The target, a bacterial ABM domain-containing protein: MLLQIYFKVSDENGRAFEEMFRDVYVPAMQVQEGYIGSRLLRLFSPEMHSEISARNTEFNYQMNLVFDTEENRRNWAASDEHSVAFPKAQALAEDVAWRAYDVAEEDSFK

The starting design, a 72-residue minibinder: QFPEGFEELSAEEQADFLIEQLAELLQAQRRARREFFETGGGPEALEAFEARIRARMKALFRMLREIQEENR

Predicted starting complex, target first:
């Protein structure tokens, strides 16, 4: 399963948000049963978005979190480590939203 | 392992120290995985080391939560 978490982060907080993911969110998830991996994504500049005709969004950061099961993702959400990590992410963001997915199909990538 | 005077630090300073310890543990894990890959070392020894890293990370998160709760 995949959880996508969208964050609106001011330019001033961008570096701190990336460091927080690396130093707090990653170790918090690594101790969880069923954790597979994650990525922190930074939205392209508005100029790059215009060049590729991409739709605008105010969410300039995205976490992609991958767990083996929804049950294990819920155990993560209820964990002590999450109760430390998530408030730190929220404190650096102006808005937060999310979507959860089943992986319908997958191919290898480099 | 607390430095001398840790309990006299502000909650923010205590948390920053603990987060720095998390970063050091991640670096130690990355080094161990690289050495295992480069030397073809024992997978059991790597797993034992990574289990110790995870246990230390969990202990650090427990401390961070306690600081968070005491300073709400």
């Amino acid at each position: 399963m995949l959880l996508q978490i969208y964050f609106k982060v001011s330019d001033e907080n961008g570096r701190a948000f990336e460091e927080m993911f690396r130093d707090v969110y990653v170790p918090a998830m690594q101790v969880q049963e069923g954790y597979i991996g994650s990525r922190l994504l930074r939205l392209f500049s508005p100029e790059m978005h215009s060049e590729i005709s991409a739709r605008n969004t105010e969410f300039n950061y995205q976490m992609n979190l991958v767990f083996d099961t929804e049950e294990n993702r819920r155990n993560w959400a209820a964990s002590d480590e999450h109760s430390v990590a998530f408030p730190k992410a929220q404190a650096l963001a102006e808005d937060v939203a999310w979507r959860a997915y089943d992986v319908a199909e997958e191919d290898s990538f480099k | 392992q607390f430095p001398e005077g840790f309990e006299e630090l502000s909650a923010e300073e205590q948390a920053d120290f603990l987060i720095e310890q998390l970063a050091e543990l991640l670096q130690a894990q990355r080094r161990a995985r690289r050495e295992f890959f480069e030397t073809g070392g024992g997978p059991e020894a790597l797993e034992a080391f990574e289990a110790r890293i995870r246990a230390r990370m969990k202990a650090l998160f427990r401390m961070l939560r306690e600081i968070q709760e005491e300073n709400r």

The site is formed by two helical stretches of the target, Asp23 to Val31 and Asp80 to Lys88. Val24, Pro27, Ala28, Val31 and Val84 offer a nonpolar surface, with Asp23, Asp80 and Glu81 adding negative charge. The binder lays two helices against it. Every structure and binding outcome here is computed, and none is measured. Each step makes several swaps in the binder and is compared with the baseline, the best design so far.

Step 1 combines I19V, M57P and F61W. Ile19 rests on the target's Val24, Met57 on Pro27 and Val31, and Phe61 spans Val24, Pro27, Ala28, Glu81 and Val84. The result is a large predicted loss, with no reliable placement of the binder. Proline lacks the backbone NH that a helix needs and is an obvious suspect, though tryptophan may also crowd the site.

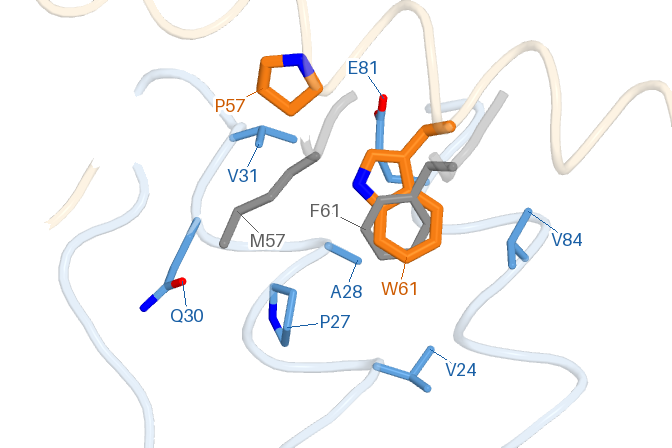
F61W and M57P near the target's Pro27, Val31 and Val84, with old side chains gray, new ones orange and target residues blue. Here and below, any dashes link polar atoms that lie close in one sampled model; only those that persist from model to model count as bonds in the text.

Step 2 brings L22E, A23Y and R54L. Leu22 lies against the target's Pro27, the binder's Ala23 grazes the target's Asp23, and Arg54 leans on Val31. This variant is predicted to bind far more weakly and finds no dependable pose. Glutamate puts charge against a nonpolar ring, and tyrosine may need more room than alanine leaves.

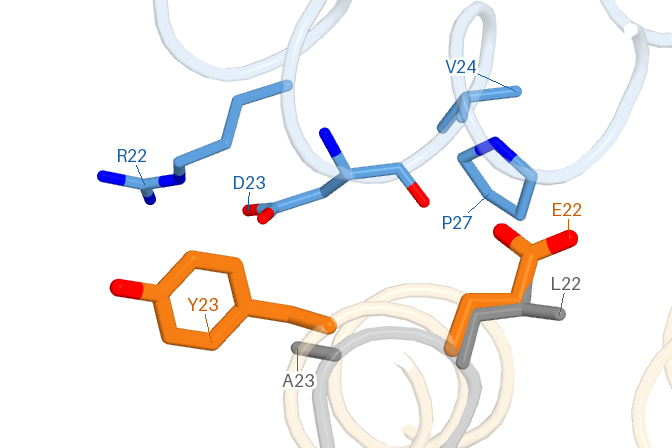
L22E and A23Y, overlaid on the earlier pose, near the target's Asp23 and Pro27.

Step 3 pairs L22D with K58N, changing residues that touch the target's Pro27 and Val31, respectively. The pair is predicted to be very harmful, and the docking becomes uncertain. Both replacements are short and polar, so they probably cover these nonpolar spots less well than leucine and the long carbon stem of lysine.

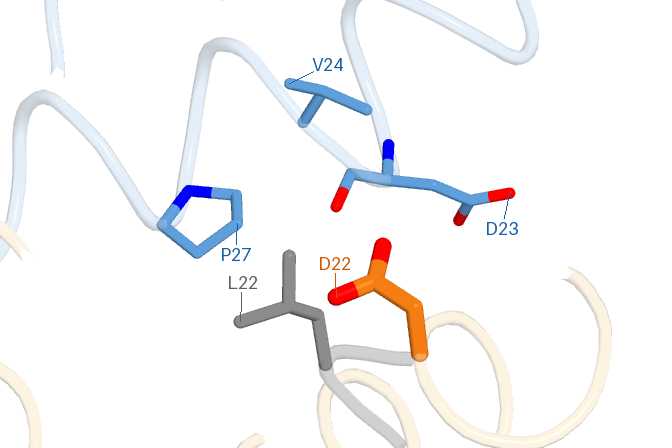
L22D, overlaid on the earlier pose, beside the target's Asp23, Val24 and Pro27.

In step 4, M57W replaces the methionine over the target's Pro27 and Val31, while R65M replaces an arginine that touches Val84 and forms a salt bridge with Asp80. A large predicted loss follows, without a trustworthy pose. Methionine cannot make that salt bridge, and a rigid indole may fit poorly where a flexible chain sat.

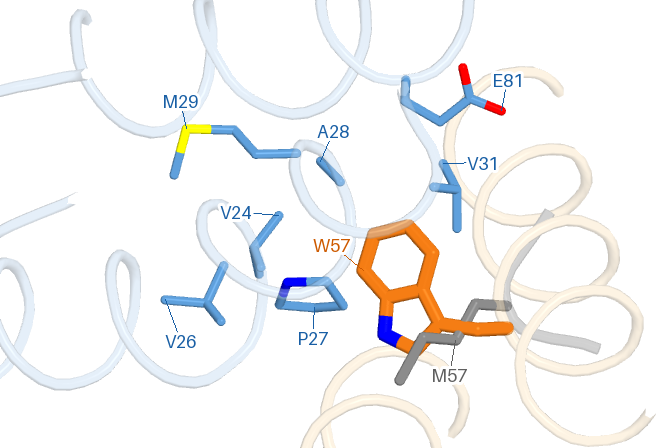
M57W, overlaid on the earlier pose, near the target's Pro27, Ala28 and Val31.

Step 5 tries L26K, Q29N and F61L. The binder's Leu26 contacts the target's Pro27, Gln29 only brushes the target's Gln30, and Phe61 reaches across both target stretches. Binding is predicted to be much weaker, with no settled arrangement. A charge at position 26 or a smaller side chain at 61 could weaken the nonpolar contact, but this step cannot separate them.

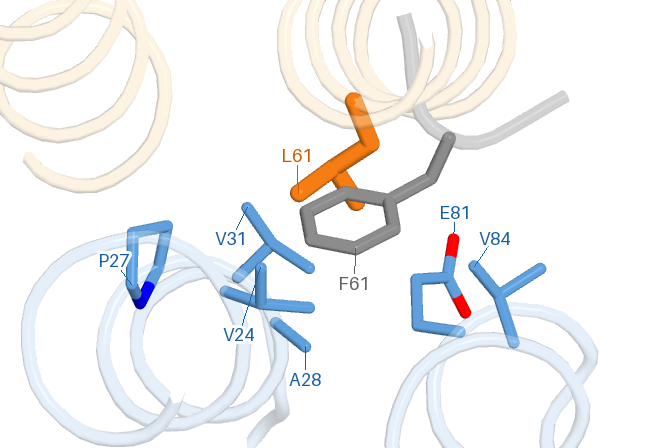
F61L among the target's Val24, Pro27, Ala28, Glu81 and Val84.

Step 6 makes L22F, R54D and F61Y, where the old residues meet the target's Pro27, Val31 and the patch from Val24 across to Val84, respectively. Together they are predicted to be very harmful, and the binder cannot be placed with confidence. Aspartate reverses a charge on the binder facing an acidic site, and tyrosine may push a hydroxyl into a largely nonpolar space.

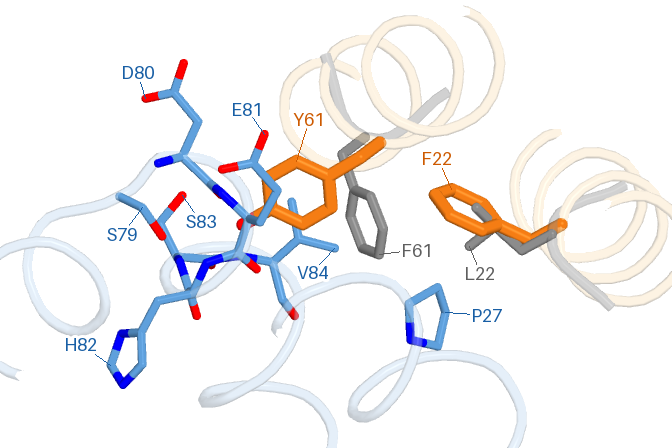
F61Y and L22F, overlaid on the earlier pose, with the target's Pro27, Glu81 and Val84.

Step 7 puts L22R and A23P side by side, at the leucine on the target's Pro27 and the alanine skimming its Asp23. The predicted loss is large, and no convincing pose emerges. Proline probably disturbs the first helix, while arginine brings charge to a nonpolar contact.

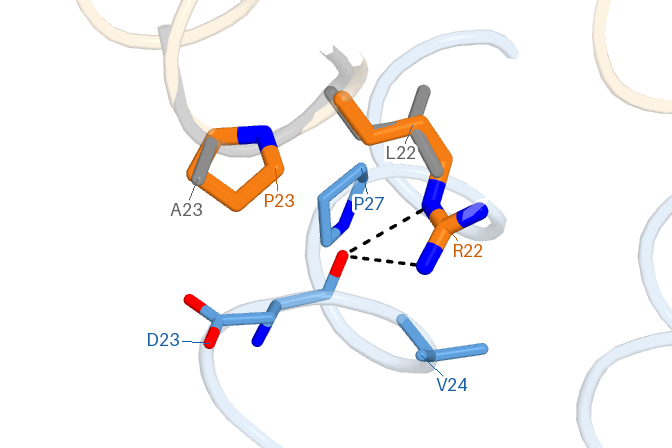
L22R and A23P opposite the target's Asp23, Val24 and Pro27.

Step 8 couples A23S with R65K. Ala23 has only its glancing contact with the target's Asp23, whereas Arg65 touches Val84 and pairs with Asp80. This is a predicted gain, and both swaps enter the baseline. Ser23 still just grazes the aspartate, and Lys65 keeps the salt bridge but leaves Val84. The binder's Leu26 shifts from the target's Pro27 to its Val26. Both swaps are conservative, but the contacts do not explain the gain or show which deserves credit.

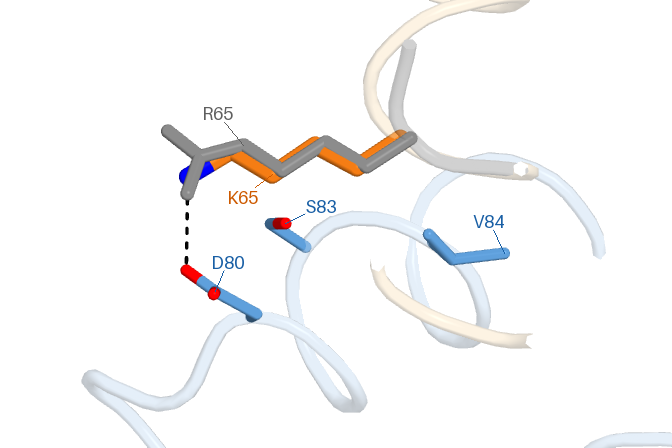
R65K beside the target's Asp80, Ser83 and Val84.

Step 9 introduces I19M, M57N and F61N. Ile19 sits on the target's Val24, Met57 on Pro27 and Val31, and Phe61 now on Pro27, Ala28, Glu81 and Val84. The variant is predicted to bind far more weakly than the new baseline, and its position is unresolved. Two small polar amides likely make poor substitutes for the nonpolar middle of the interface.

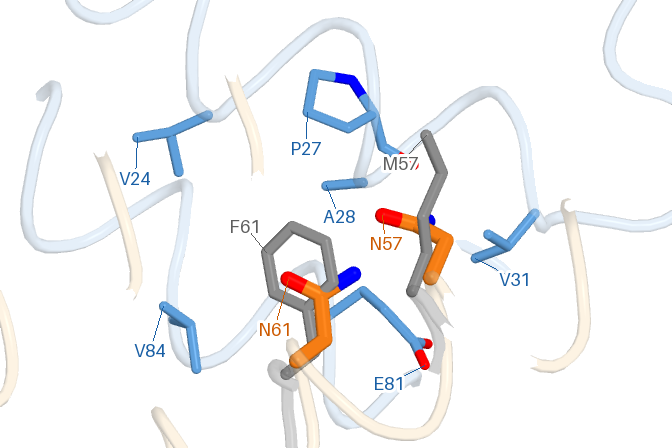
F61N and M57N, overlaid on the earlier pose, near the target's Pro27, Val31 and Val84.

Step 10 consists of S23N, R33H and M57F. Ser23 is barely in reach of the target's Asp23, Arg33 has no stable partner, and Met57 covers Pro27 and Val31. The outcome is a large predicted loss. Asn23 makes fuller contact with the aspartate, His33 stays unengaged, and Phe57 retains both partners. However, the binder's Leu22 loses the target's Pro27, and its Leu26 loses Val26. The bulkier residues may be nudging the first helix out of position.

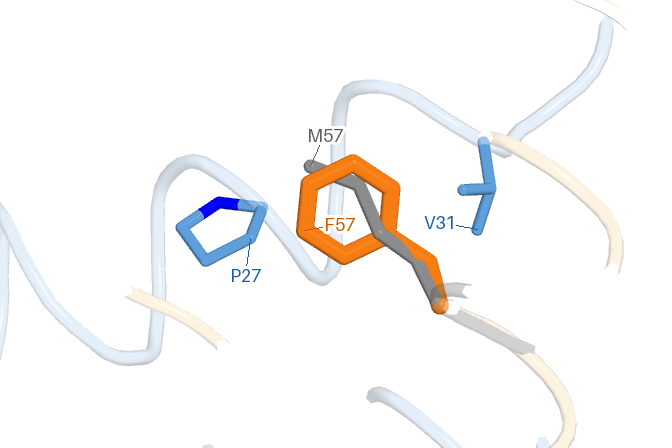
M57F against the target's Pro27 and Val31.

Step 11 tests R33K, F61L and Q68M. Arg33 is unpartnered, Phe61 occupies its central patch, and Gln68 hydrogen-bonds to the backbone of the target's Ser83. The set is predicted to be harmless but no real improvement, so the baseline stands. Lys33 remains free, Leu61 keeps Pro27, Ala28 and Glu81 but loses Val84, and Met68 trades the hydrogen bond for contact with that valine. The binder's Ser23 gains a hydrogen bond to the target's Asp23 and Leu26 reaches the target's Arg22, while Arg54 and Met57 leave Val31. Gains and losses seem to cancel. Leucine can evidently serve at 61 in this company, so it may not have been the main problem in step 5.

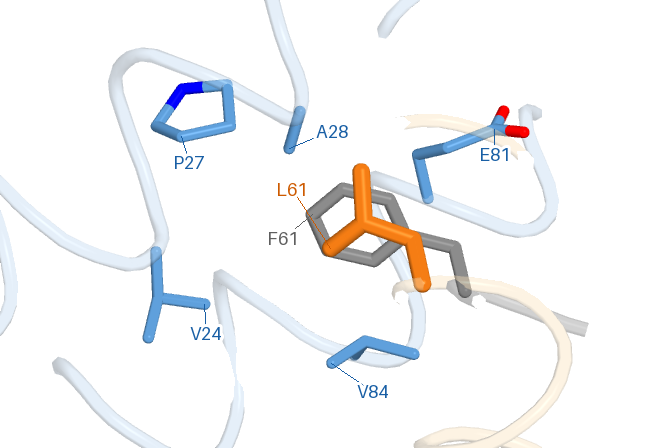
F61L facing the target's Pro27, Ala28, Glu81 and Val84.

Step 12 applies I19L, K58A and K65I to the residues contacting the target's Val24, Val31 and Asp80, respectively. They are predicted to be very harmful, leaving no credible docking. Isoleucine cannot form the salt bridge, and alanine is probably too short to cover Val31.

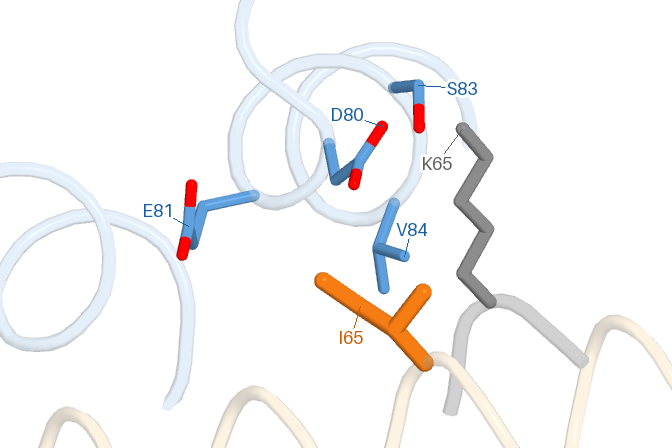
K65I near the target's Asp80, Glu81 and Val84.

Step 13 groups Q29F, R33K and K58E. Gln29 lightly touches the target's Gln30, Arg33 has no steady contact, and Lys58 rests on Val31. Predicted binding is much weaker, and the pose is undetermined. Since R33K was tolerated in step 11, suspicion falls on the bulky phenylalanine or on a glutamate facing an already acidic site.

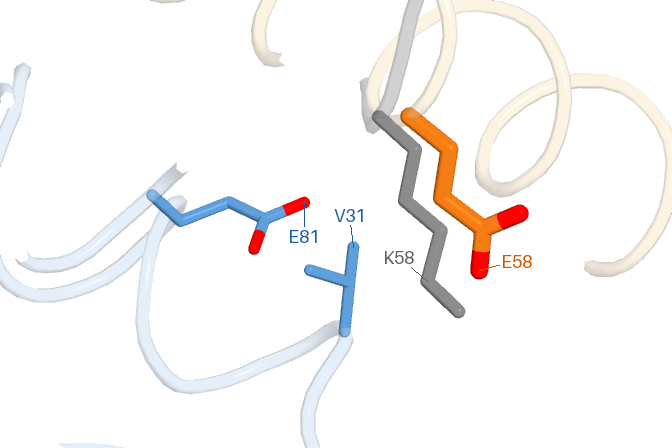
K58E with the target's Val31 and Glu81.

Step 14 joins I19V, Q29L and Q68M. Ile19 contacts the target's Val24, Gln29 brushes Gln30, and Gln68 bonds to the Ser83 backbone. The design is predicted to bind more tightly, and all three swaps join the baseline. Val19 touches the target's Asp23 as well as Val24, Leu29 remains marginal, and Met68 lies across Val84 and Pro87. The binder's Leu26 moves from the target's Val26 to Pro27 and Gln30, Arg33 hydrogen-bonds to that Gln30, and Leu22 leaves Pro27. Wider nonpolar coverage and a reseated first helix plausibly help. Q68M cannot take the credit alone, as it also appeared in the neutral step 11.

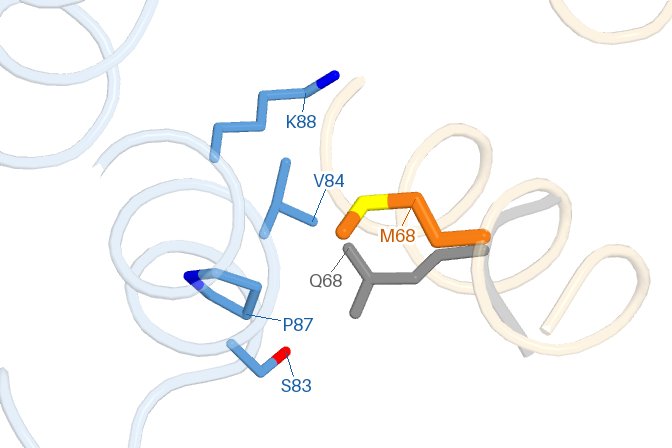
Q68M beside the target's Ser83, Val84 and Pro87.

Step 15 makes L26Y and F61H. The binder's Leu26 now lies on the target's Pro27 and Gln30, and Phe61 on Pro27, Ala28, Glu81 and Val84. A large predicted loss results, with no reliable pose. Histidine is more polar than either residue tolerated at 61, and tyrosine may be too large for the space at 26.

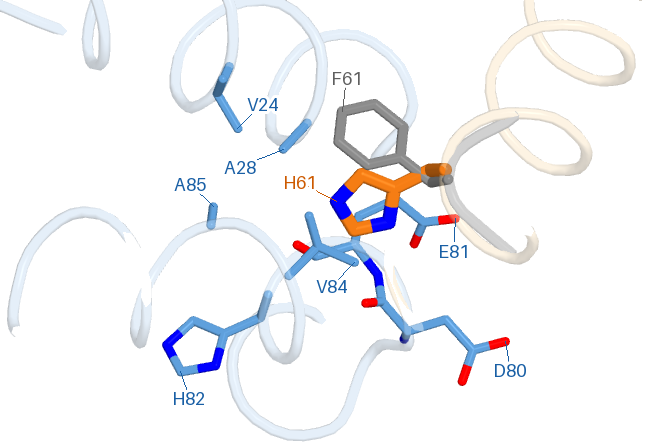
F61H, overlaid on the earlier pose, near the target's Ala28, Glu81 and Val84.

Step 16 takes L26Y with K58D and K65I, altering the contacts with the target's Pro27 and Gln30, its Val31 and its Asp80, respectively. The combination is predicted to be very harmful, and the binder's placement is unclear. Losing two positive charges and adding a negative one probably suits this acidic surface badly, whatever the tyrosine contributes.

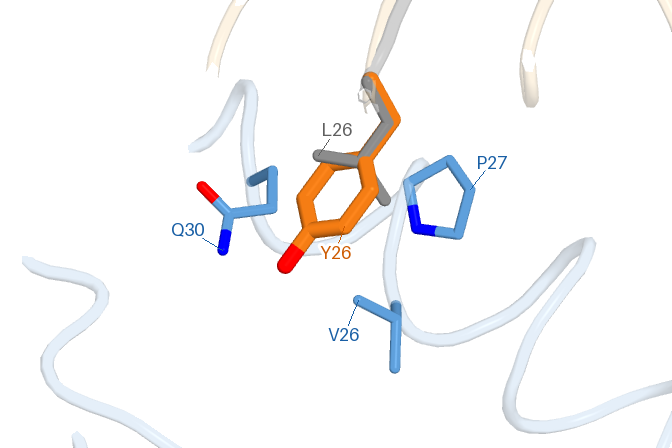
L26Y, overlaid on the earlier pose, by the target's Val26, Pro27 and Gln30.

Step 17 brings L26D, R30Y and L64E. The binder's Leu26 covers the target's Pro27 and Gln30, its Arg30 skims the target's Val26, and Leu64 sits on Val84. This variant is predicted to bind far more weakly and lacks a dependable pose. Carboxylates in place of two leucines would be costly to bury against proline and valine.

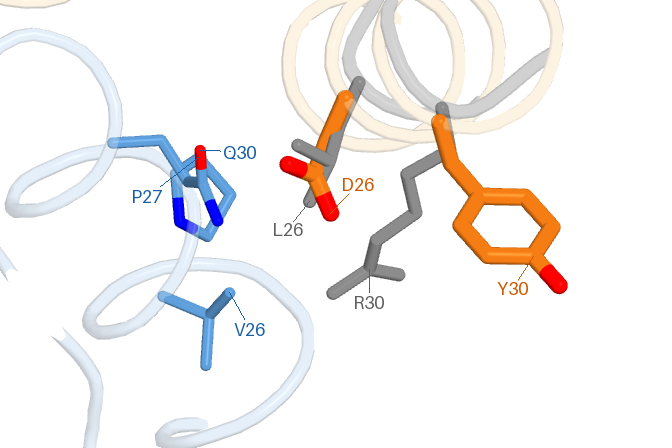
L26D and R30Y, overlaid on the earlier pose, near the target's Val26, Pro27 and Gln30.

The best design overall comes from step 14 and carries I19V, A23S, Q29L, R65K and Q68M. It is predicted to bind more tightly than the start, with a confidently modelled interface.

Its sequence: QFPEGFEELSAEEQADFLVEQLSELLQALRRARREFFETGGGPEALEAFEARIRARMKALFRMLKEIMEENR

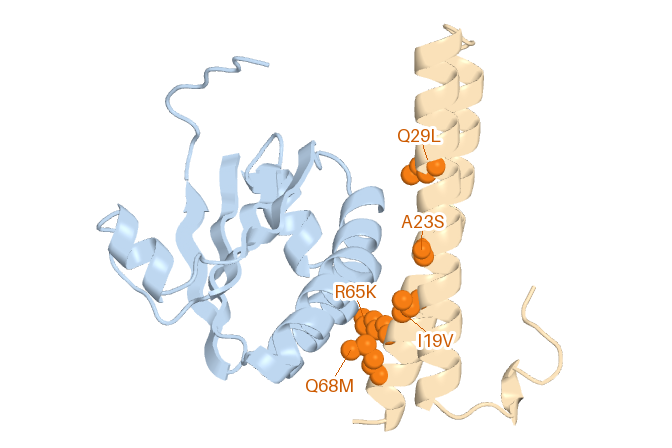
The final complex, with the target pale blue, the binder pale orange and side chains that differ from the start as orange spheres.

The predictions favor a binder that covers this target's nonpolar patch with moderately sized hydrophobic side chains. Phe61 sits centrally against the target's Pro27, Ala28, Glu81 and Val84, with leucine tolerated there in one combination. Around it, Met57 covers Pro27 and Val31, Leu26 meets Pro27 and Gln30, Val19 meets Asp23 and Val24, Leu64 rests on Val84, and Met68 extends to Pro87.

At the rim, they favor long, positive side chains. The binder's Lys65 pairs with the target's Asp80, Arg54 and Lys58 lie along Val31, and Arg33 and Arg54 hydrogen-bond to Gln30, the latter through its backbone. Binder position 23 fares best small.

Because swaps always came in groups, the warnings are inferences. The predictions argue against prolines within the helices, acidic or small polar residues on the nonpolar patch, bulky aromatics at binder positions 26 and 57, a larger or more polar ring at 61, and removing the positive charge at 54, 58 or 65.